# Fitting an antibody to ribosomal protein uL22

An exposed leucine stands on a helix of the large ribosomal subunit protein uL22, from the Microgenomates group, with arginines, a lysine and an aspartate around it. This mix of nonpolar and charged surface is the target site, and the binder is an antibody Fv. All structures and binding changes here come from computation, and none has been measured.

Target sequence: MQVKAEAKYLPISPRKVRLVADLIRGKSMGESLVLLENIPKKGAYFLKKLIYSASANAVNNLNLKEENLVVNQLLVDEGPRVKRMDKSHGARFNRGIIRKRTSHVKVILEERKNK

Starting design: VH: QVQLQQSGAELVKPGASVKLSCKASGYDFTDHTLYWVKQRPGQGLEWIGEIYVGDGDTNFNEKFKSKATLTVDKSSSTAYMQLSSLTSEDSAVYYCTRDAGLEYWGQGTLVTVSA VL: DIQMTQSPASLSVSVGETVTITCRASENESFLFAWYQQKQGKSPQLLVYATKYLADGVPSRFSGSGSGTQYSLKINSLQSEDFGSYYCQHINFETITFGGGTKLEIK

This is the structural model for those sequences.
């Protein structure tokens, strides 16, 4: 049994998210949440929210047990770049455009079989 | 199970180029970043660069930007590193590894640059 | 660019002793920190990731700690199979940097 969740247009670059995603891919929900709580970075915050949302759906809507869930897939794709005005340019604001990277993240949780 | 099988030892002349391979198995090749690491005899480890297989995006140690080229062939699940303009300083074992945690390492490829 | 200063460069100790290896980063911008063991003629093996978590199969006599610019690997009750080289690794959003290594020899 698989449960999916997706977050798009996250205001963080794909590389920054992938660095965190690599640590939790293949781990149980419990291990993943513990790791993410100990990383004080935006990537960990966004991934924690996403996998918690997927876990809540699995428990509440499919009657799965959280202890049986594993982070099976964690896909991090580049989203569109969004503009932000450079407000720190002392001479003038009118020509400072910064393009920030965004990310799309999909998580697939899978119920592991009991031994 | 995850395996990274690297190509065999190379003996090359100064000024030449060499292309090393890293064949992946046991996982979805396109969802991961592959890293390349250099180790000269009796010395420590140096990060060369990385490639995200999904879109081919690369990031390099500045020292190696003009030395190394990273590519992937998704159909054969193989990553490649080409080293150009070889000198004796390029004589080393080269490793490929998967994901930022660097948990899965290939067996290494010895490159010897000798006149 | 981050500089990693790993100490000591080499160490000879007896089985049963406790060893501490340290790494100092030149800047406080660590995102992830890890420790590797490398036996002669073998690929490096991950020991510790995210500062303090043991990789699968790593004995509990290994422990990692640190924050900011200072990180340590501790090996309690050293065993004969623990000899080899040890490397710290610092990852930030731009680069990956290894320490210079510590060669651990067992008397």
């Amino acid at each position: 049994m698989q449960v999916k969740a997706e977050a798009k247009y996250l205001p963080i670059s794909p590389r920054k998210v992938r660095l965190v995603a690599d640590l939790i891919r293949g781990k149980s929900m419990g291990e993943s949440l513990v790791l993410l709580e100990n990383i004080p970075k935006k990537g960990a915050y966004f991934l924690k929210k996403l996998i918690y949302s997927a876990s809540a759906n699995a428990v509440n809507n499919l009657n799965l047990k959280e202890e049986n869930l594993v982070v099976n897939q964690l896909l991090v794709d580049e989203g569109p770049r969004v503009k932000r005005m450079d407000k720190s340019h002392g001479a003038r604001f009118n020509r400072g455009i910064i393009r920030k990277r965004t990310s799309h993240v999909k998580v697939i949780l899978e119920e592991r079989k009991n031994k | 199970q995850v395996q990274l099988q690297q190509s065999g030892a190379e003996l090359v002349k100064p000024g030449a180029s060499v292309k090393l391979s890293c064949k992946a198995s046991g996982y979805d090749f396109t969802d991961h970043t592959l890293y390349w690491v250099k180790q000269r005899p009796g010395q420590g480890l140096e990060w060369i660069g990385e490639i995200y297989v999904g879109d081919g995006d690369t990031n390099f140690n500045e020292k190696f930007k003009s030395k190394a080229t990273l590519t992937v062939d998704k159909s054969s699940s193989t990553a490649y590193m080409q080293l150009s303009s070889l000198t004796s300083e390029d004589s080393a074992v080269y490793y490929c590894t998967r994901d930022a945690g660097l948990e899965y390492w290939g067996q290494g490829t010895l490159v010897t640059v000798s006149a | 660019d981050i500089q990693m200063t790993q100490s000591p460069a080499s160490l000879s100790v007896s089985v049963g002793e406790t060893v501490t290896i340290t790494c100092r980063a030149s800047e406080n911008e660590s995102f992830l920190f890890a420790w590797y063991q490398q036996k002669q003629g073998k690929s490096p093996q991950l020991l510790v990731y995210a500062t303090k978590y043991l990789a699968d199969g790593v004995p509990s006599r290994f422990s990692g700690s640190g924050s900011g610019t200072q990180y340590s690997l501790k090996i309690n009750s050293l065993q004969s199979e623990d000899f080899g080289s040890y490397y710290c690794q610092h990852i930030n959003f731009e680069t990956i940097t290894f320490g210079g290594g510590t060669k651990l020899e067992i008397k």

Binder residues are marked HC (heavy chain) or LC (light chain) and numbered sequentially along each chain; unmarked residues belong to the target. Initially, the LC covers Leu19, Leu23 and Leu35, the HC meets Arg18, Asp22, Arg25 and the strand from Leu75 to Glu78, and both reach Arg15. Each trial modifies the incumbent, the best design so far.

## The helices and the neighbouring strand

Trial 1. Does combining HC Tyr35 to Asn with LC Asn92 to Ser affect binding?

Prediction: It seems to: binding weakens sharply. HC Tyr35 in CDR-H1 grazes Leu19 and Asp22, while the backbone of LC Asn92 in CDR-L3 hydrogen-bonds to Arg15. Smaller side chains may support these loops less well, but the variant cannot be placed reliably, and neither substitution can be singled out.

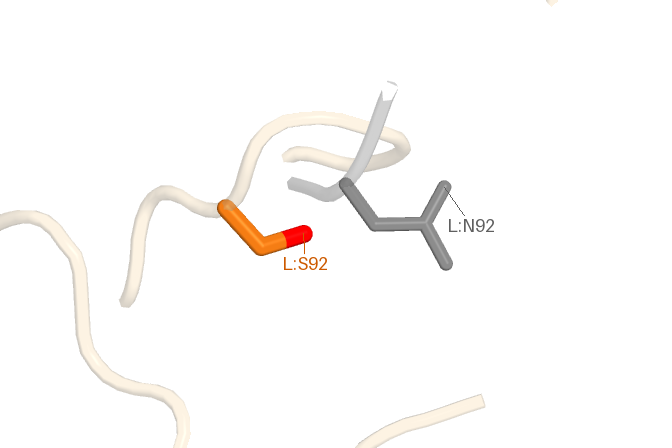
LC Asn92 to Ser is shown with the old side chain gray and the new one orange, while target residues, blue in other close-ups, are too distant to appear. Here and below, any dashes link polar atoms that lie close in one sampled model; the text goes by what most predictions agree on, which may be fewer bonds.

Trial 2. Compared with the incumbent, does HC Asp31 to Phe plus HC Asp55 to Glu improve binding?

Prediction: No, binding is on a par. In CDR-H1, HC Phe31 keeps the Leu75 contact and adds Gln73. In CDR-H2, the longer HC Glu55 gains a salt bridge to Arg18 and a hydrogen bond to the Glu78 backbone. However, it lies near acidic Asp77 and Glu78, and HC Asp57 also approaches Glu78, so repulsion may cancel the gains.

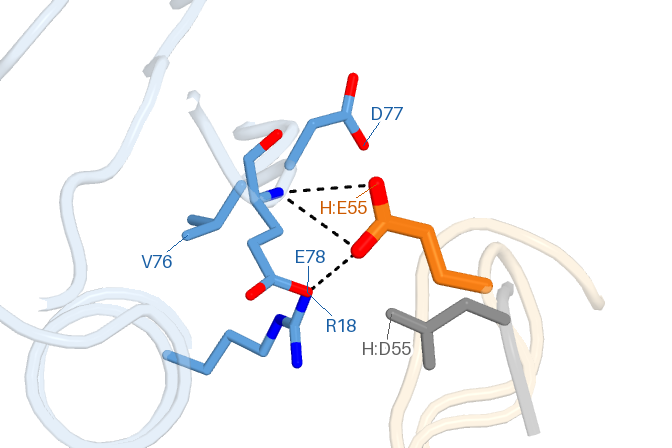
HC Asp55 to Glu is shown with Arg18, Asp77 and Glu78.

Trial 3. Does LC Tyr53 to Met leave binding unchanged?

Prediction: Yes, essentially unchanged. This CDR-L2 position still rests against Leu35 but loses its hydrogen bond to Asn38, and HC Asp31 leaves Leu75. Nonpolar contact appears sufficient here.

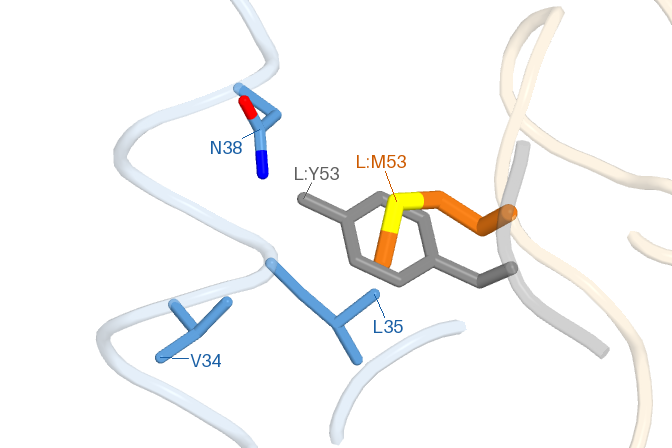
LC Tyr53 to Met is shown with Val34, Leu35 and Asn38.

Trial 4. Does HC Ala100 to Gly with LC Ser30 to Phe give better predicted affinity than the incumbent has?

Prediction: No, much poorer affinity. HC Ala100 in CDR-H3 nestles against Leu19 and Asp22, hydrogen-bonding to the latter through its backbone. LC Ser30 in CDR-L1 has no consistent partner. Glycine may loosen the loop, or phenylalanine may crowd its surroundings; no dependable complex emerges to settle it.

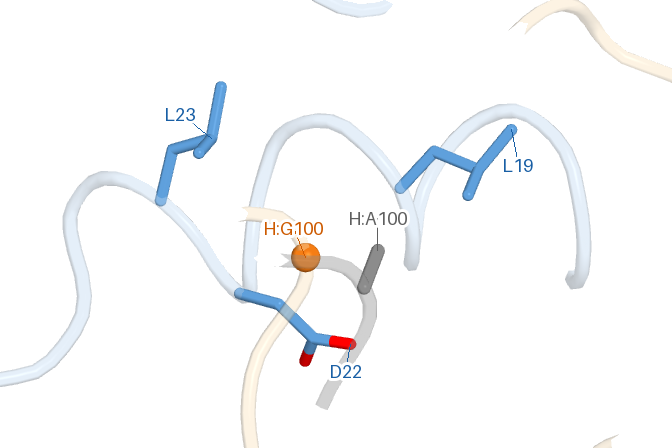
HC Ala100 to Gly is shown with Leu19, Asp22 and Leu23.

## Around Arg15, Arg18 and Leu19

Trial 5. Where does LC Ile91 to Arg with LC Phe93 to Ile land relative to the incumbent?

Prediction: On par. In CDR-L3, LC Arg91 still touches Leu19, plausibly through its hydrocarbon stem. LC Ile93 keeps Lys16 but loses Leu19 and the backbone hydrogen bond to Arg15. Elsewhere, LC Asp56 nears the similarly charged Glu31. The lost contacts may be dispensable, or the substitutions may offset each other.

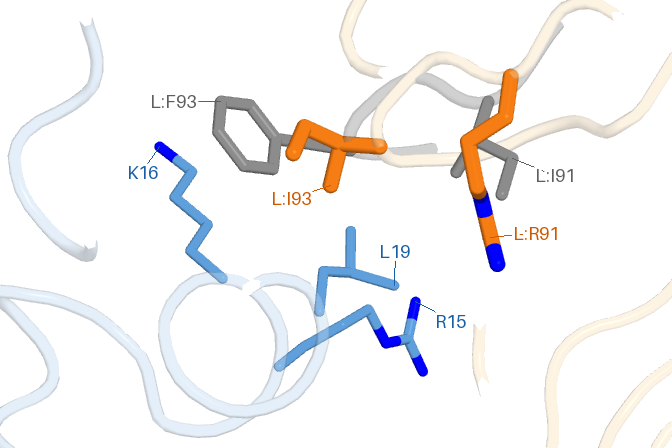
LC Ile91 to Arg and LC Phe93 to Ile are shown with Arg15, Lys16 and Leu19.

Trial 6. Does LC Phe93 to Met affect binding?

Prediction: It doesn't appear to. Methionine retains the Lys16 contact and the backbone bond to Arg15, trading Leu19 for Lys41, while HC Asp31 gains a salt bridge to Arg25. The aromatic ring seems unnecessary.

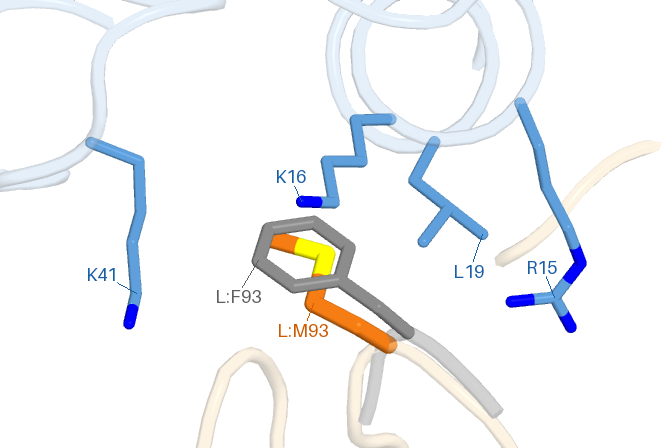
LC Phe93 to Met is shown with Arg15, Lys16, Leu19 and Lys41.

Trial 7. Does HC Thr33 to Val improve on the incumbent's binding?

Prediction: No, binding declines steeply. This CDR-H1 threonine only brushes Arg18, and the variant has no trustworthy placement, so the contacts leave the loss unexplained. Valine is similar in size but has a methyl in place of the hydroxyl, suggesting that polarity matters beside this charged surface.

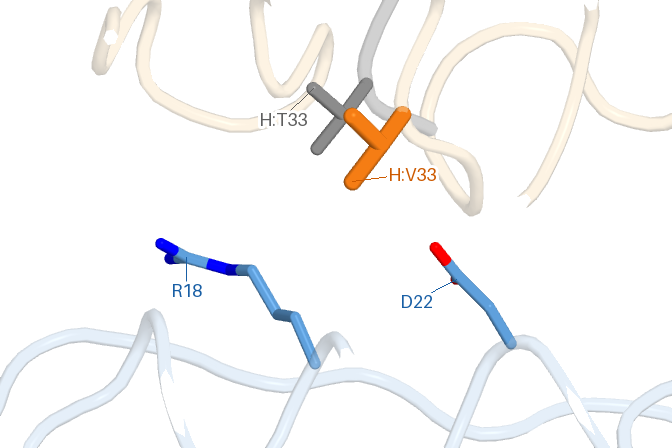
HC Thr33 to Val is shown with Arg18 and Asp22.

Trial 8. Do HC Tyr52 to Ile and LC Tyr53 to His together leave binding unchanged?

Prediction: No, binding goes far down. HC Tyr52 in CDR-H2 lies against Arg18 and hydrogen-bonds to the Val76 backbone; isoleucine has neither its flat ring nor its hydroxyl. Histidine may also cover Leu35 less well than LC Tyr53. The new arrangement is uncertain, and either substitution could be responsible.

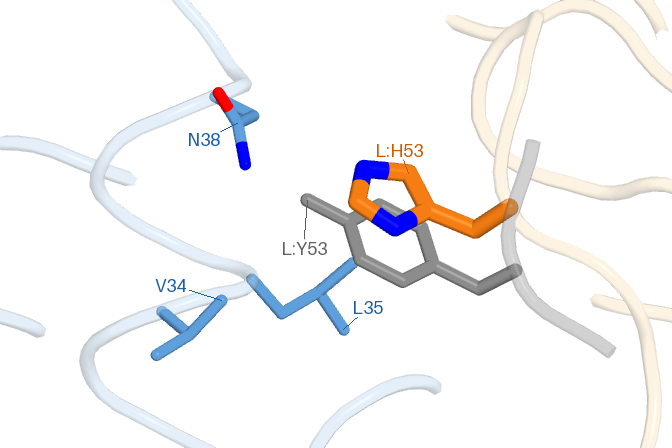
LC Tyr53 to His is shown with Val34, Leu35 and Asn38.

Trial 9. Does LC Glu94 to Trp give better predicted affinity?

Prediction: No, far poorer affinity. This CDR-L3 glutamate makes only glancing contact with Arg15, yet with tryptophan no convincing complex forms. A bulky, neutral ring probably suits this basic patch less well than an acid does.

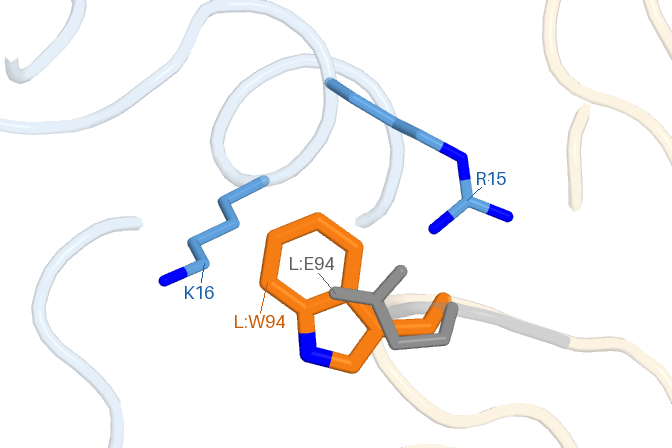
LC Glu94 to Trp is shown with Arg15 and Lys16.

## Asp22, Arg25 and Leu75

Trial 10. Where does HC Tyr52 to Val with HC Ala100 to Glu land relative to the incumbent?

Prediction: Far below it. Valine removes the ring beside Arg18 and the hydroxyl available to Val76, while glutamate brings bulk and negative charge to where alanine meets Leu19 and Asp22. Both are plausible costs, though the variant's own contacts cannot be established.

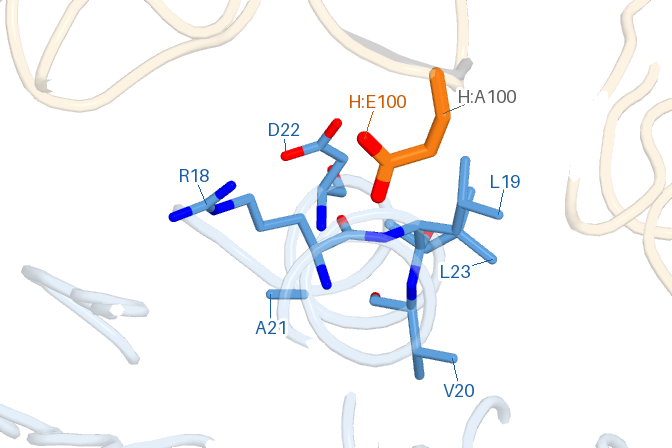
HC Ala100 to Glu, overlaid on the earlier design's pose, is shown with Arg18, Leu19, Asp22 and Leu23.

Trial 11. Does HC Asp31 to Glu affect binding?

Prediction: It seems to: binding improves. Both acids touch Leu75, so the contacts offer no clear explanation. The extra methylene may let the chain meet the leucine while its charge stays in water. This variant replaces the starting design as incumbent.

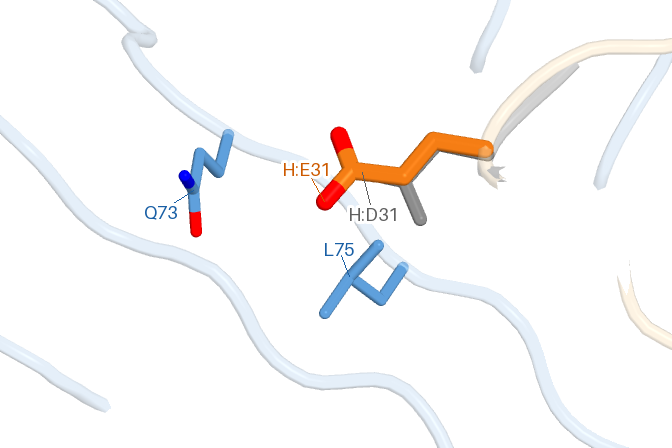
HC Asp31 to Glu is shown with Gln73 and Leu75.

Trial 12. Compared with the new incumbent, does HC Asp99 to Glu improve binding?

Prediction: No, binding declines. Either acid at this CDR-H3 position forms a salt bridge with Arg25 while pressing against negatively charged Asp22. The unchanged partners do not explain the decline; perhaps the longer chain fits this space only with strain.

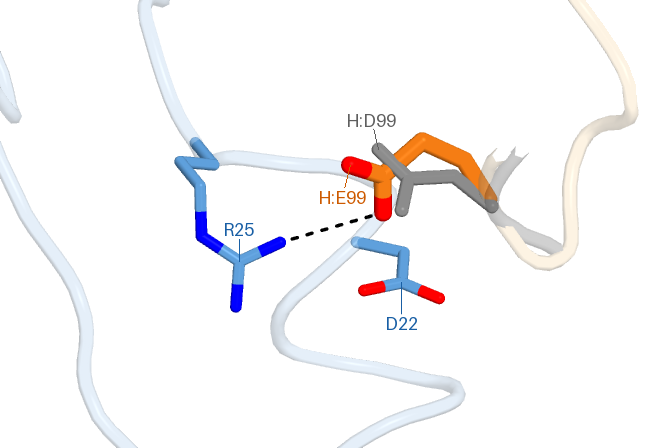
HC Asp99 to Glu is shown with Asp22 and Arg25.

## The LC loops over Leu19 and Leu23

Trial 13. Does LC Phe93 to Gly leave binding unchanged?

Prediction: No, binding goes up. Glycine gives up the ring's contacts with Lys16, Leu19 and Lys41 but preserves the backbone hydrogen bond to Arg15. LC Ile91 gains contact with Leu19, while LC Phe31 leaves Leu19 and Val20. Since methionine brings no gain here, small size or backbone freedom may help the loop settle. LC Gly93 is carried forward.

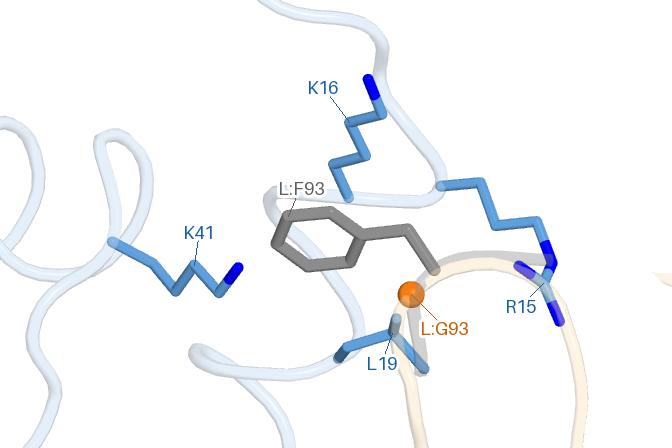
LC Phe93 to Gly is shown with Arg15, Lys16, Leu19 and Lys41.

Trial 14. Does LC Ser30 to Glu with LC Leu32 to Tyr give better predicted affinity?

Prediction: Yes, better affinity. In CDR-L1, LC Glu30, like the serine, has no lasting contact. LC Tyr32 keeps Leu23 but releases Leu19, and LC Phe31 now covers both. LC Tyr49 gains a hydrogen bond to target Glu31, although the HC Glu50 salt bridge to Arg15 and the LC Tyr53 bond to Asn38 disappear. Better aromatic coverage may explain the gain, but credit belongs to the pair, and both join the incumbent.

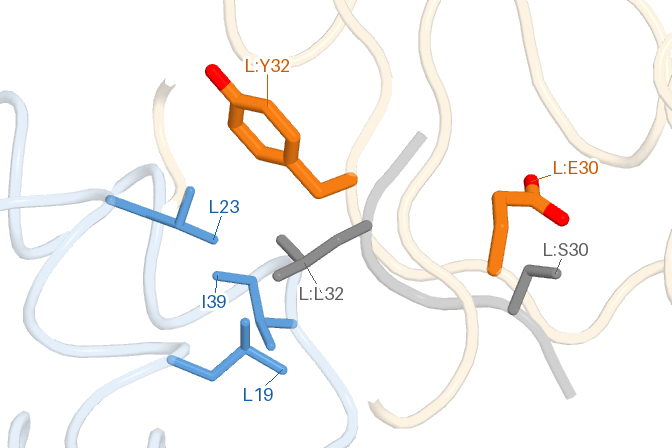
LC Ser30 to Glu and LC Leu32 to Tyr are shown with Leu19, Leu23 and Ile39.

## The leucine patch and its charged border

Trial 15. Where does HC Asp55 to Asn land relative to the incumbent?

Prediction: Below it. The neutral amide only skims Glu78, removing an apparent repulsion. However, HC Asp57 now approaches Glu78 and loses a salt bridge to Arg15, and LC Ile91 leaves Leu19. These shifts may outweigh both that relief and a new hydrogen bond from HC Glu31 to Gln73.

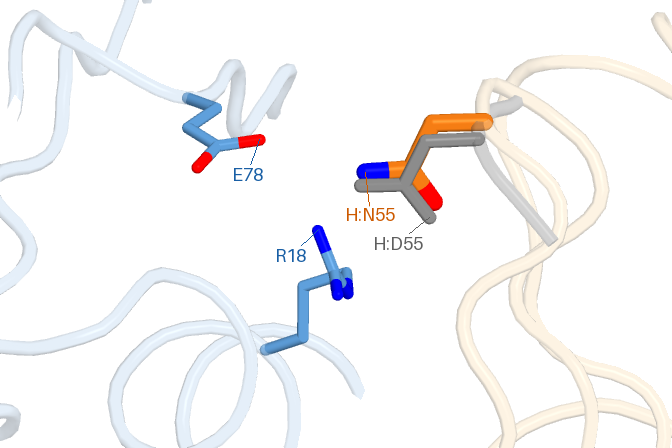
HC Asp55 to Asn is shown with Arg18 and Glu78.

Trial 16. Does LC Ile91 to Ser affect binding?

Prediction: It seems to: binding weakens greatly. Isoleucine sits against Leu19, which the small, polar serine hardly reaches. LC Phe31 also loses Leu23 and LC Tyr49 loses target Glu31, though HC Glu50 regains its bridge to Arg15. With arginine tolerated in the earlier pair, this position probably needs enough hydrocarbon to cover Leu19.

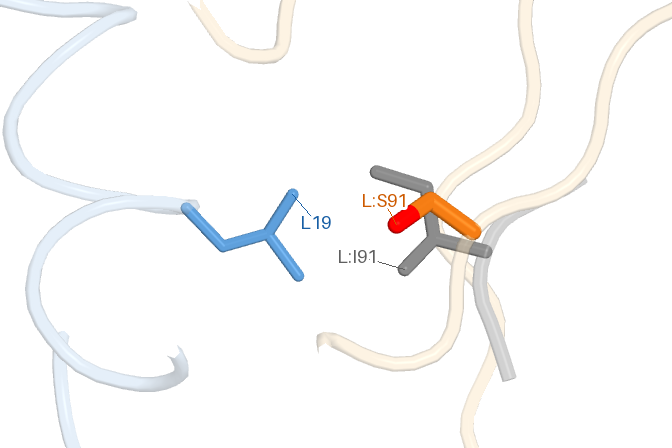
LC Ile91 to Ser is shown with Leu19, the old binder overlaid on the new pose.

Trial 17. Does HC Tyr52 to Trp with LC Tyr53 to Met improve on the incumbent's binding?

Prediction: No, binding declines sharply. Tryptophan still lies against Arg18, but methionine leaves Leu35 and merely grazes target Glu31, against which LC Tyr49 no longer packs. New polar links (HC Thr33 with Asp22, HC Asp55 with Arg18, HC Asn59 with Arg15) do not compensate. Methionine alone is neutral in trial 3, which casts suspicion on the larger ring, but that trial uses a different incumbent.

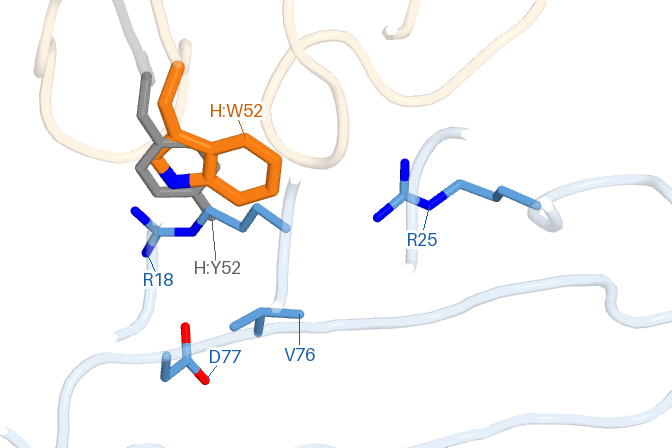
HC Tyr52 to Trp is shown with Arg18, Arg25, Val76 and Asp77.

Trial 18. Does HC His32 to Tyr leave binding unchanged?

Prediction: No, binding goes down. Both rings rest against Arg25 from CDR-H1, so the contacts give no reason. Tyrosine may be too long for the space.

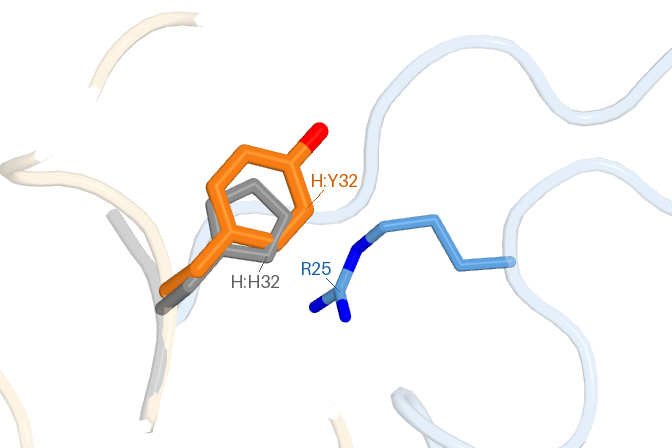
HC His32 to Tyr is shown with Arg25.

## The whole interface

The best design is the incumbent from trial 14, carrying HC Asp31 to Glu, LC Ser30 to Glu, LC Leu32 to Tyr and LC Phe93 to Gly. It is predicted to bind far better than the start, with a confidently modelled interface.

Final design: VH: QVQLQQSGAELVKPGASVKLSCKASGYDFTEHTLYWVKQRPGQGLEWIGEIYVGDGDTNFNEKFKSKATLTVDKSSSTAYMQLSSLTSEDSAVYYCTRDAGLEYWGQGTLVTVSA VL: DIQMTQSPASLSVSVGETVTITCRASENEEFYFAWYQQKQGKSPQLLVYATKYLADGVPSRFSGSGSGTQYSLKINSLQSEDFGSYYCQHINGETITFGGGTKLEIK

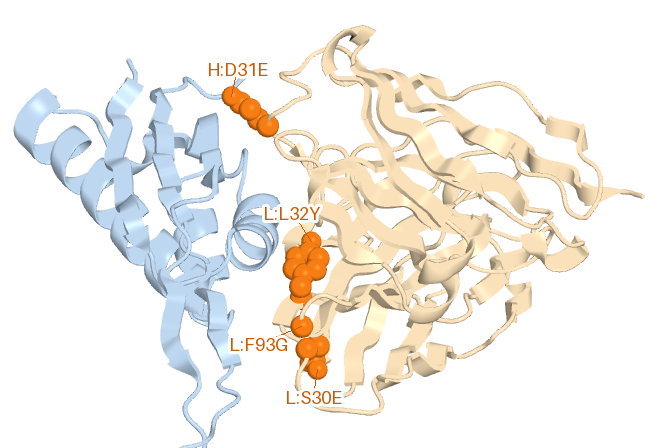
The final complex is shown with the target pale blue, the binder pale orange and the side chains that differ from the start as orange spheres.

The predictions favor nonpolar cover for the target's leucines: LC Ile91 and LC Phe31 on Leu19, LC Phe31 and LC Tyr32 on Leu23, and LC Tyr53 on Leu35, with framework LC Tyr49 meeting Lys27 and target Glu31. Around the arginines they favor acids and suitably sized rings. HC Asp57 and LC Glu94 pair with Arg15, HC Tyr52 lies on Arg18, and HC Asp99 and HC His32 meet Arg25. Acid length matters, with glutamate preferred at HC 31 and aspartate at HC 99. Glycine suits LC 93, and the small HC Ala100 fits against Asp22.

The predictions argue against neutralizing HC Asp55, removing the hydroxyl of HC Thr33, making LC Ile91 small and polar, enlarging HC His32 or putting a bulky ring at LC 94. Replacing HC Tyr35, HC Tyr52, HC Ala100 or LC Asn92 also looks risky, although that evidence comes only from paired substitutions.